Shaping a minibinder for an Eggerthellaceae nucleotidyltransferase

A phenylalanine sits on one helix of the target, its hydrophobic ring set among arginines and acidic side chains. The target is a nucleotidyltransferase family protein from Eggerthellaceae, and an 82-residue minibinder meets this site with its second and third helices.

Target sequence: MVETKIYTIDELTGMLKPIMARHNAQKAVVFGSYARGTATPQSDLDVLVYGGEGFRGRSIFAIAEELHEASGKRVDVYERSELSDASPLLEAIEAEGVTI

Starting binder: SEKEKLKKLIKEFKKLYEEVKKEYKKKAKEKGLPKYIVDDNLFRLEKAYEWFEEAEGDDMDEEEIRLFLRYLKRLREKILSQ

Predicted structure:
Amino acid sequence: MVETKIYTIDELTGMLKPIMARHNAQKAVVFGSYARGTATPQSDLDVLVYGGEGFRGRSIFAIAEELHEASGKRVDVYERSELSDASPLLEAIEAEGVTI
Amino acid sequence: SEKEKLKKLIKEFKKLYEEVKKEYKKKAKEKGLPKYIVDDNLFRLEKAYEWFEEAEGDDMDEEEIRLFLRYLKRLREKILSQ
């Protein structure tokens, strides 16, 4: 069952790459329990997206829906401009996140 | 009519935004949350509103407004659970 699955980073990459391409996203970083290797079947997918040329920040809403549909997991998708340069969350993501 | 439905949904988003902002500020104060956490969450909330206003200027359809509404509701759940 998808609801009991804990995805590997390779599987997450396979889901994210097509979504990123459709929305002109430059880079994505998986963070949280999946990046730390402590994910459970109930864990959210936590992703930070860096927009690229042609990226519209509001595309984050569609990316979140598409990742939810592909994974069956609750998702929390941030876009870089939602985080201030001084954000403690950004600092943590940069220290431990896995770049896709 | 379709125009009246869109206008109602746009009003719904803007009303919900104001309610969430007010609700979060009250809860953050009651819980004594650190300023940097509160600032991050308010910044994220404000960014969502900015994206909505930009899309409103681009002739949003019903589907897009409902995506914004779902996003705002998820954000509400996230920041109020802290």

Every structure and outcome here reflects a computed view of the interface, with nothing measured at the bench. Each step alters the reference, meaning the best design so far, and is compared with it.

Q: The binder's Asp58, on helix 2, forms salt bridges with target Arg56 and Arg58. Does D58A leave predicted binding unchanged?

A: Yes, about unchanged, and the starting design remains the reference. Alanine only grazes Arg58, which suggests these bridges add little, perhaps because water competes for the charges.

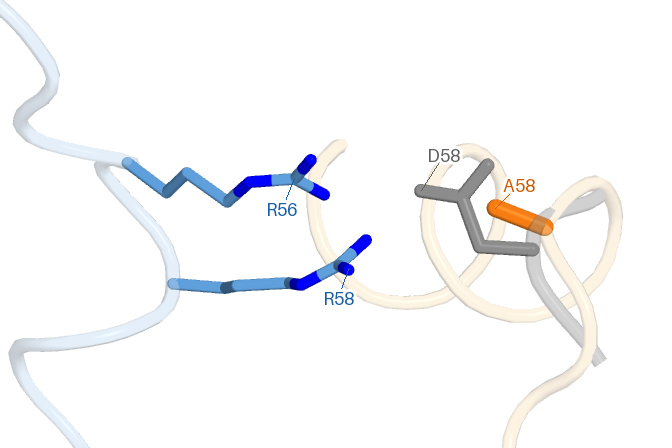
D58A beside target Arg56 and Arg58, with the old side chain gray, the new one orange and the target's residues blue. Each close-up shows one of several predicted models, with close polar atoms joined by dashes; only those that persist from model to model count as bonds in the text.

Q: Binder Asp40, on helix 2, rests against target Ser87 and hydrogen-bonds to it. Can I order D40E without expecting to lose binding?

A: Yes, binding is predicted to improve, and D40E enters the reference. Glutamate keeps both contacts, while binder Ala48, Leu67 and Arg70 gain packing against target Phe61, Ala62 and Glu65, respectively, and binder Phe43 leaves target Leu83. The longer side chain may let the binder settle differently while still reaching the serine.

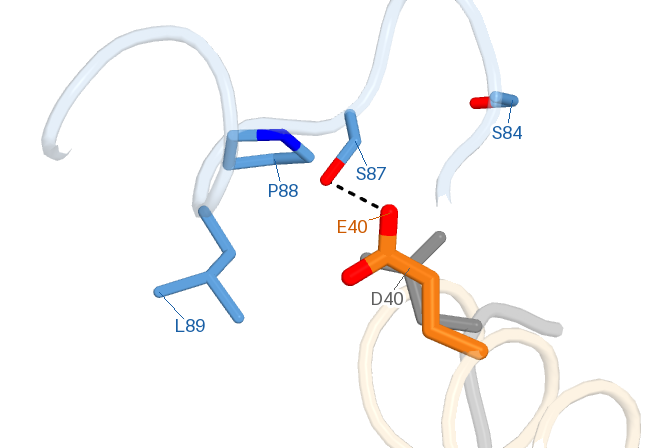
D40E with target Ser84, Ser87, Pro88 and Leu89.

Q: Binder Lys47, on helix 2, lies against target Glu82. Could K47E weaken the modelled interaction?

A: Yes, it likely does, so lysine stays. Glutamate still touches Glu82, and the two negative charges probably repel. Binder Tyr71 also loses its hydrogen bond to the backbone of target Val77.

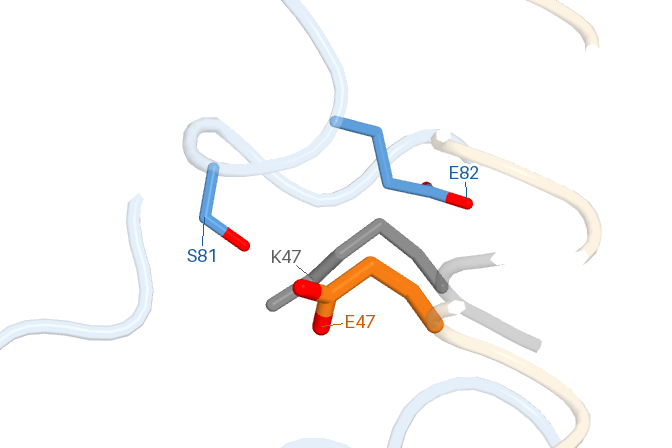
K47E near target Ser81 and Glu82.

Q: On helix 3, binder Arg70 leans on target Glu65 and forms a salt bridge with it. Does R70I leave computed binding unchanged?

A: Yes, roughly, and the reference stands. Isoleucine hardly reaches Glu65, but binder Arg74 still pairs with that acid, which may be enough.

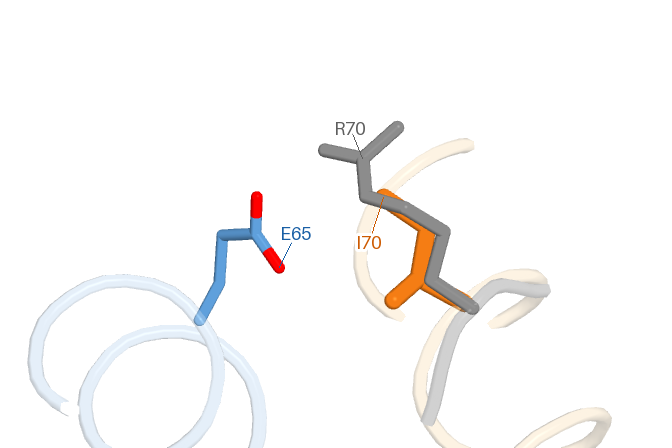
R70I with target Glu65.

Q: Binder Arg44, on helix 2, bridges to target Asp76 and Glu82 and hydrogen-bonds to target Tyr78 and the Val77 backbone. Can I order R44Q without a predicted loss?

A: No, modelled binding drops, and arginine is kept. Glutamine retains packing against Tyr78 and Glu82 but none of those polar bonds, and binder Lys78 loses its bridges to target Asp44 and Asp46. This acidic patch appears to want a long, positive side chain.

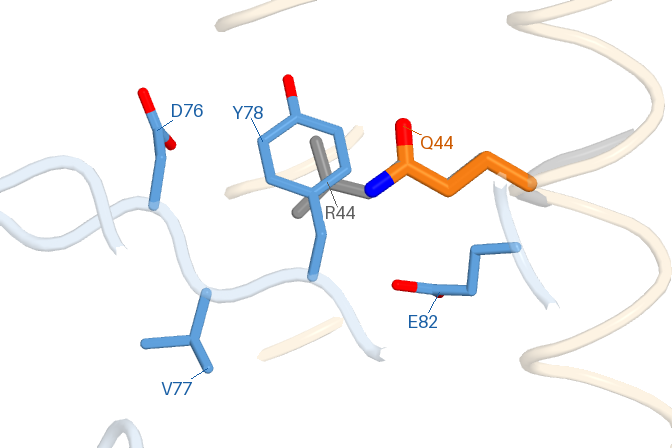
R44Q among target Asp76, Val77, Tyr78 and Glu82.

Q: Binder Leu67, on helix 3, touches target Ala62 and Glu65. Could L67M weaken the predicted interaction?

A: Unlikely; it should stay similar, so leucine remains. Methionine keeps both contacts and also reaches target Phe61, apparently one hydrophobic side chain serving as well as another.

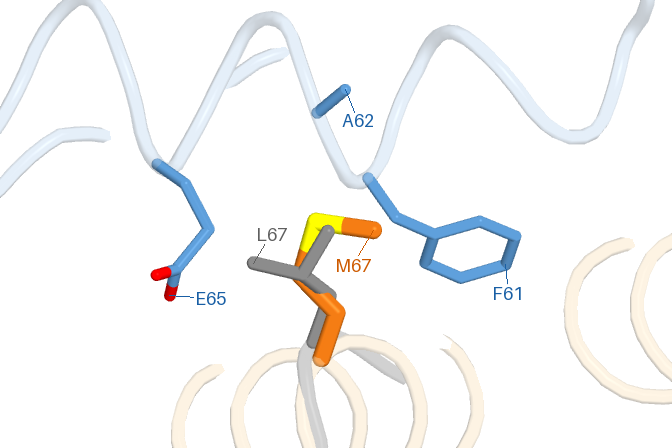
L67M beside target Phe61, Ala62 and Glu65.

Q: Return to binder Arg70 and its salt bridge with target Glu65. Does R70Y leave modelled binding unchanged?

A: No, it goes down, and the change is set aside. Tyrosine finds no lasting contact, and binder Arg74 also loses Glu65, moving near the target's own Arg74. Since isoleucine is tolerated here, the cost may lie in that repulsion or in losing both bridges together.

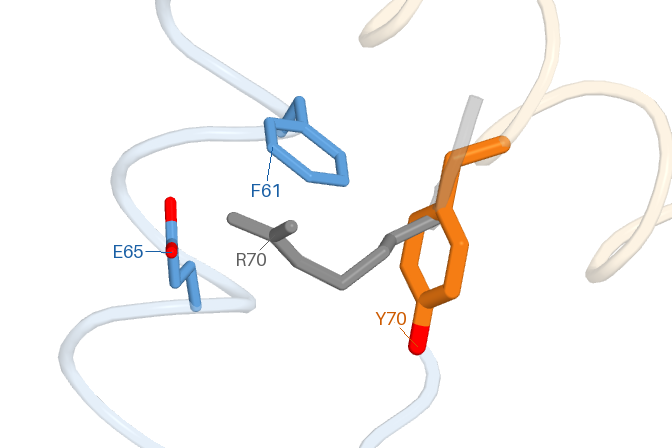
R70Y with target Phe61 and Glu65.

Q: Binder Lys47 touches target Glu82. On helix 3, binder Tyr71 meets target Ile60, Phe61 and the Val77 backbone, and binder Lys78 bridges to target Asp44, Asp46 and Asp76. Can I order K47Q/Y71W/K78L and expect to keep binding?

A: Yes, predicted binding holds steady, leaving the reference as it is. Glutamine stays against Glu82, tryptophan contacts target Phe61, Ala64 and Val77, and leucine touches Asp76 without any charge pairing. Gains may offset losses, but the separate effects cannot be told apart.

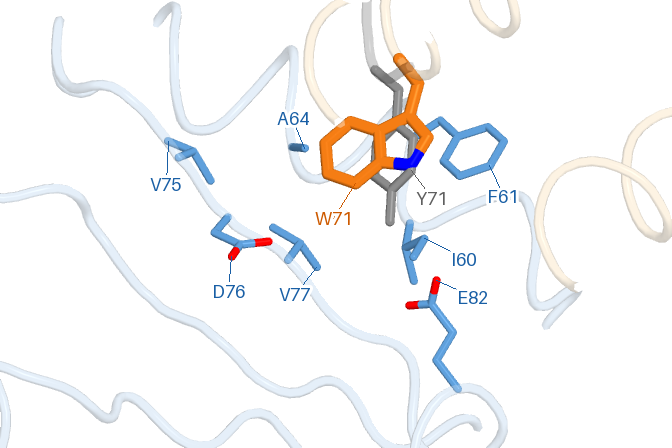
Y71W with nearby target residues, including Ile60, Phe61, Ala64 and Val77.

Q: Now take binder Lys78 alone, with its bridges to those target aspartates. Could K78Y weaken the computed interaction?

A: Yes, it likely does, and lysine stays. Tyrosine merely rests on target Asp76. Lost charge is a plausible cause, though leucine is tolerated in the previous combination, so the ring's bulk or the absence of the accompanying changes may matter too.

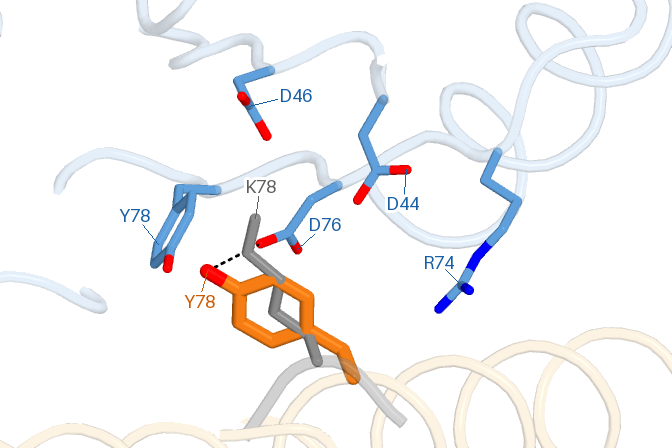
K78Y near target Asp44, Asp46, Arg74, Asp76 and Tyr78.

Q: Binder Glu64, on helix 3, pairs with target Arg58. Does E64L leave predicted binding unchanged?

A: Yes, essentially, and the reference holds. Leucine just brushes Arg58. Binder Asp58 still offers that arginine a negative partner, possibly making this bridge dispensable.

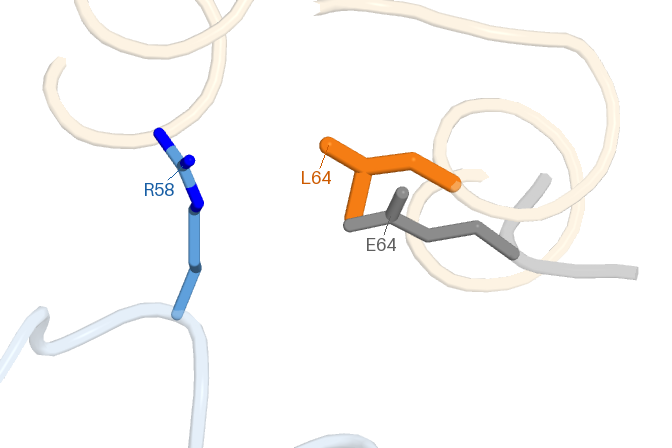
E64L beside target Arg58.

Q: Binder Ala55, on helix 2, sits against target Arg58. Can I order A55I without expecting weaker binding?

A: No, predicted binding drops, so alanine stays. Isoleucine touches Arg58, but binder Trp51 no longer does, and binder Ala48 and Leu67 lose target Phe61 and Ala62. The branched side chain may prop the surfaces apart.

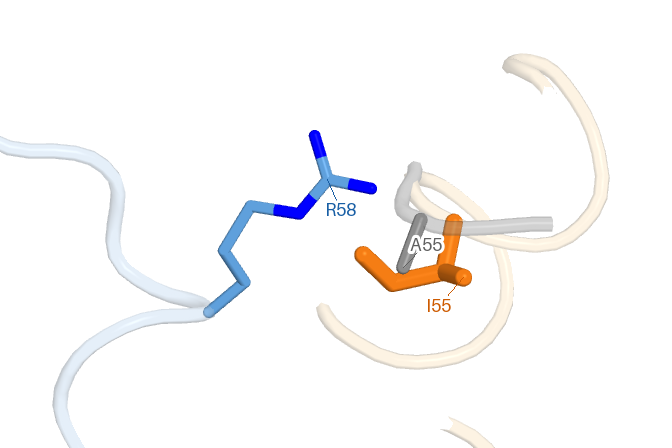
A55I with target Arg58.

Q: At the same contact between binder Ala55 and target Arg58, could A55Q weaken the modelled interaction?

A: Yes, it likely weakens it, and alanine again remains. Glutamine only skims target Arg56, and contacts elsewhere slip, including binder Ala48 on target Phe61. With a polar and a hydrophobic replacement both faring worse, size is the probable problem.

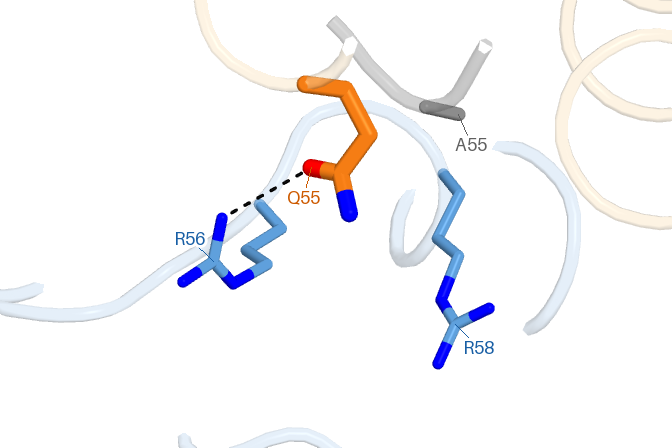
A55Q near target Arg56 and Arg58.

Q: Binder Lys47 touches target Glu82, binder Glu64 pairs with target Arg58, and binder Lys78 pairs with the target's aspartates. Does K47I/E64S/K78P leave computed binding unchanged?

A: No, it falls sharply, and the changes are discarded. The binder cannot be placed reliably, so there are no contacts to interpret. Proline may disrupt helix 3, and several charges vanish together, but no single change can be blamed.

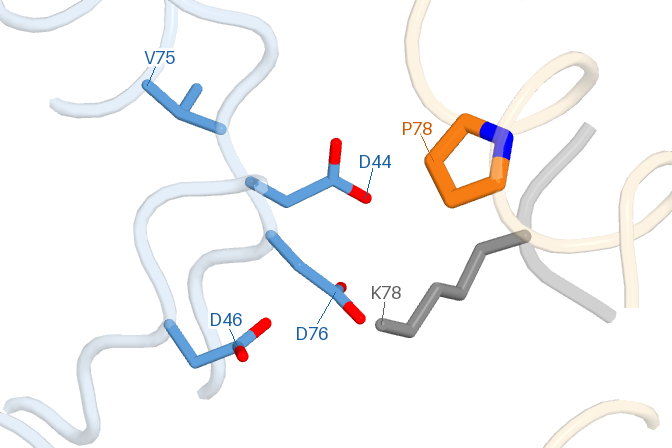
K78P with target Asp44, Asp46, Val75 and Asp76.

Q: Binder Tyr71 lies against target Ile60 and Phe61 and hydrogen-bonds to the Val77 backbone. Can I order Y71H without a predicted loss?

A: Yes, modelled binding should hold steady, and the reference is unaltered. Histidine keeps only the Phe61 contact, suggesting that tyrosine's other interactions are not essential.

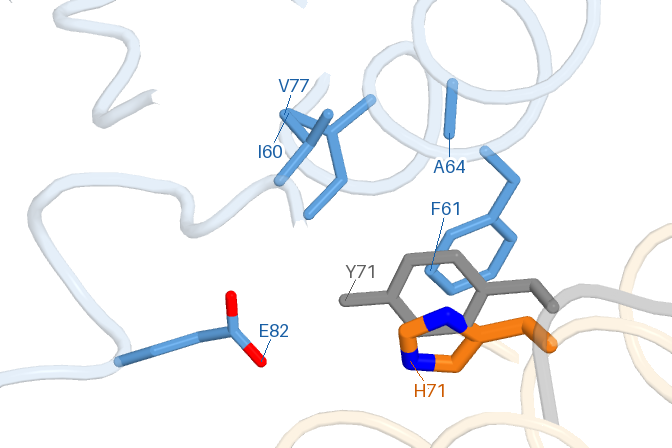
Y71H among target Ile60, Phe61, Ala64, Val77 and Glu82.

Q: Binder Glu54, on helix 2, makes only glancing contact with target Arg58. Could E54Q weaken the predicted interaction?

A: Yes, it likely does, so glutamate stays. Glutamine has no stable partner on the target. The contacts explain little here, though longer-range attraction to the target's arginines may be lost.

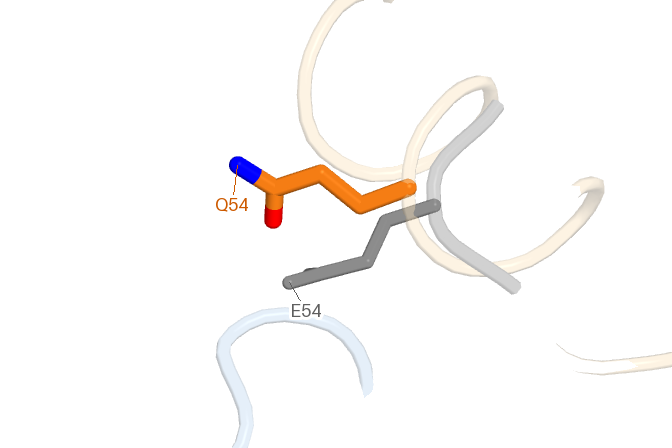
E54Q, with no target residue close enough to be drawn.

Q: Binder Phe43, on helix 2, presses against target Glu82. Does F43L leave modelled binding unchanged?

A: No, it goes up, and F43L joins D40E in the reference. Leucine keeps the Glu82 contact, while binder Leu67 gains target Phe61 and binder Arg70 loses its packing against target Glu65. A smaller hydrophobic side chain may let the helices seat better.

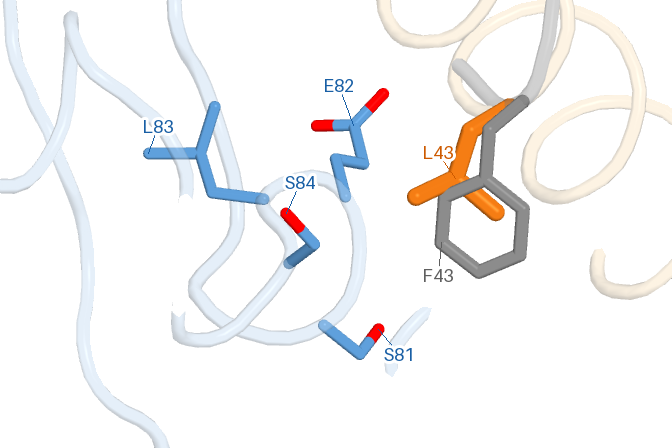
F43L beside target Ser81, Glu82, Leu83 and Ser84.

Q: Binder Ala48, on helix 2, touches target Phe61. Can I order A48M and expect to keep binding?

A: Yes, binding is predicted to improve, and A48M is carried forward. Methionine meets the same ring and probably covers more of it. Binder Tyr71 and Lys78 also gain hydrogen bonds to target Glu65 and Tyr78, although binder Arg74 loses its bridge to Glu65.

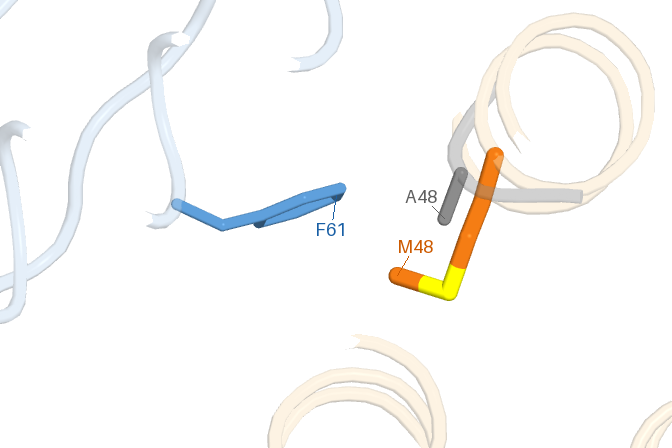
A48M with target Phe61.

Q: Binder Trp51, on helix 2, nestles among target Gly57, Arg58, Ile60, Phe61, Glu79 and Glu82. Could W51F weaken the computed interaction?

A: Yes, it likely does, and the reference keeps tryptophan. Phenylalanine no longer reaches Ile60, and binder Tyr71 loses its hydrogen bond to target Glu65. With these neighbours, the smaller ring seems to fill the space less well.

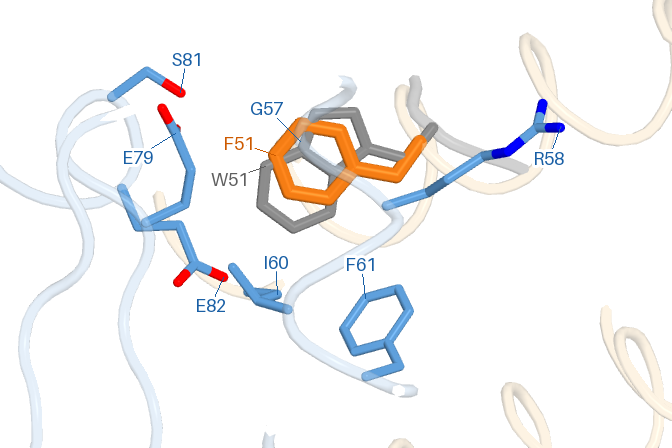
W51F amid target residues including Gly57, Arg58, Ile60 and Phe61.

Q: Binder Trp51 occupies that same pocket, binder Ala55 touches target Arg58, and binder Tyr71 contacts target Phe61, Ala64 and Glu65. Does W51F/A55G/Y71A leave predicted binding unchanged?

A: No, it goes up, and this becomes the reference. Phenylalanine now reaches all of tryptophan's partners, including target Ile60. Glycine scarcely meets Arg58, alanine retains Phe61, and binder Glu54, Asp58 and Leu67 gain packing against target Arg56, Arg58 and Ala62. Since W51F alone fares worse, the smaller neighbours may allow a closer approach, though their individual roles are unresolved.

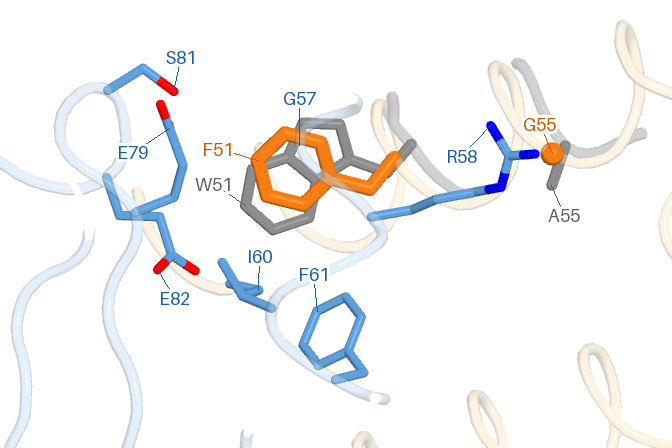
W51F and A55G amid target residues including Gly57, Arg58, Ile60 and Phe61.

The best design overall carries D40E/F43L/A48M/W51F/A55G/Y71A. It is predicted to bind far better than the start, with a confidently modelled interface.

Final binder: SEKEKLKKLIKEFKKLYEEVKKEYKKKAKEKGLPKYIVDENLLRLEKMYEFFEEGEGDDMDEEEIRLFLRALKRLREKILSQ

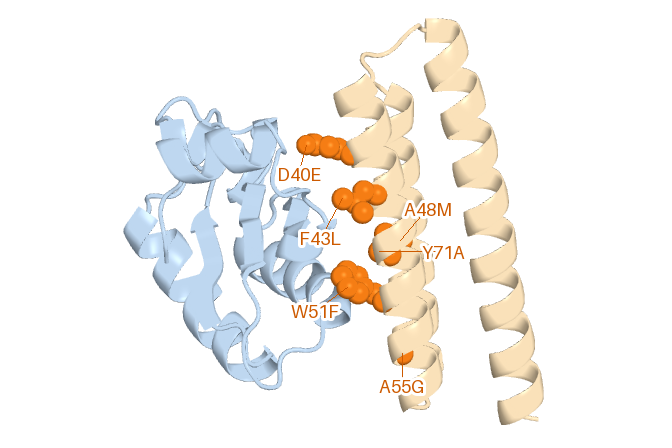
The final complex, with the target pale blue, the binder pale orange and the side chains that differ from the start as orange spheres.

The predictions favor a hydrophobic cluster around target Phe61, made of binder Met48, Phe51, Leu67, Phe68 and Ala71. Sizes need to be chosen together: phenylalanine at 51 is favored in the company of Gly55 and Ala71, and disfavored without them. Toward the other end of helix 2, the predictions prefer leucine at 43 against target Glu82 and Leu83, and glutamate at 40 reaching target Ser87.

Around that core, they favor complementary charge. Binder Arg44, Lys47 and Lys78 face the acidic patch around target Asp76 and Glu82, binder Glu54 faces the target's arginines, and target Glu65 seems to want at least one arginine from binder position 70 or 74. The bridges from binder Asp58, Glu64 and Arg70 each appear individually expendable. The predictions argue against a negative charge at binder position 47, glutamine at 44 or 54, bulk at 55, tyrosine at 70 or 78 and, more tentatively, proline within helix 3.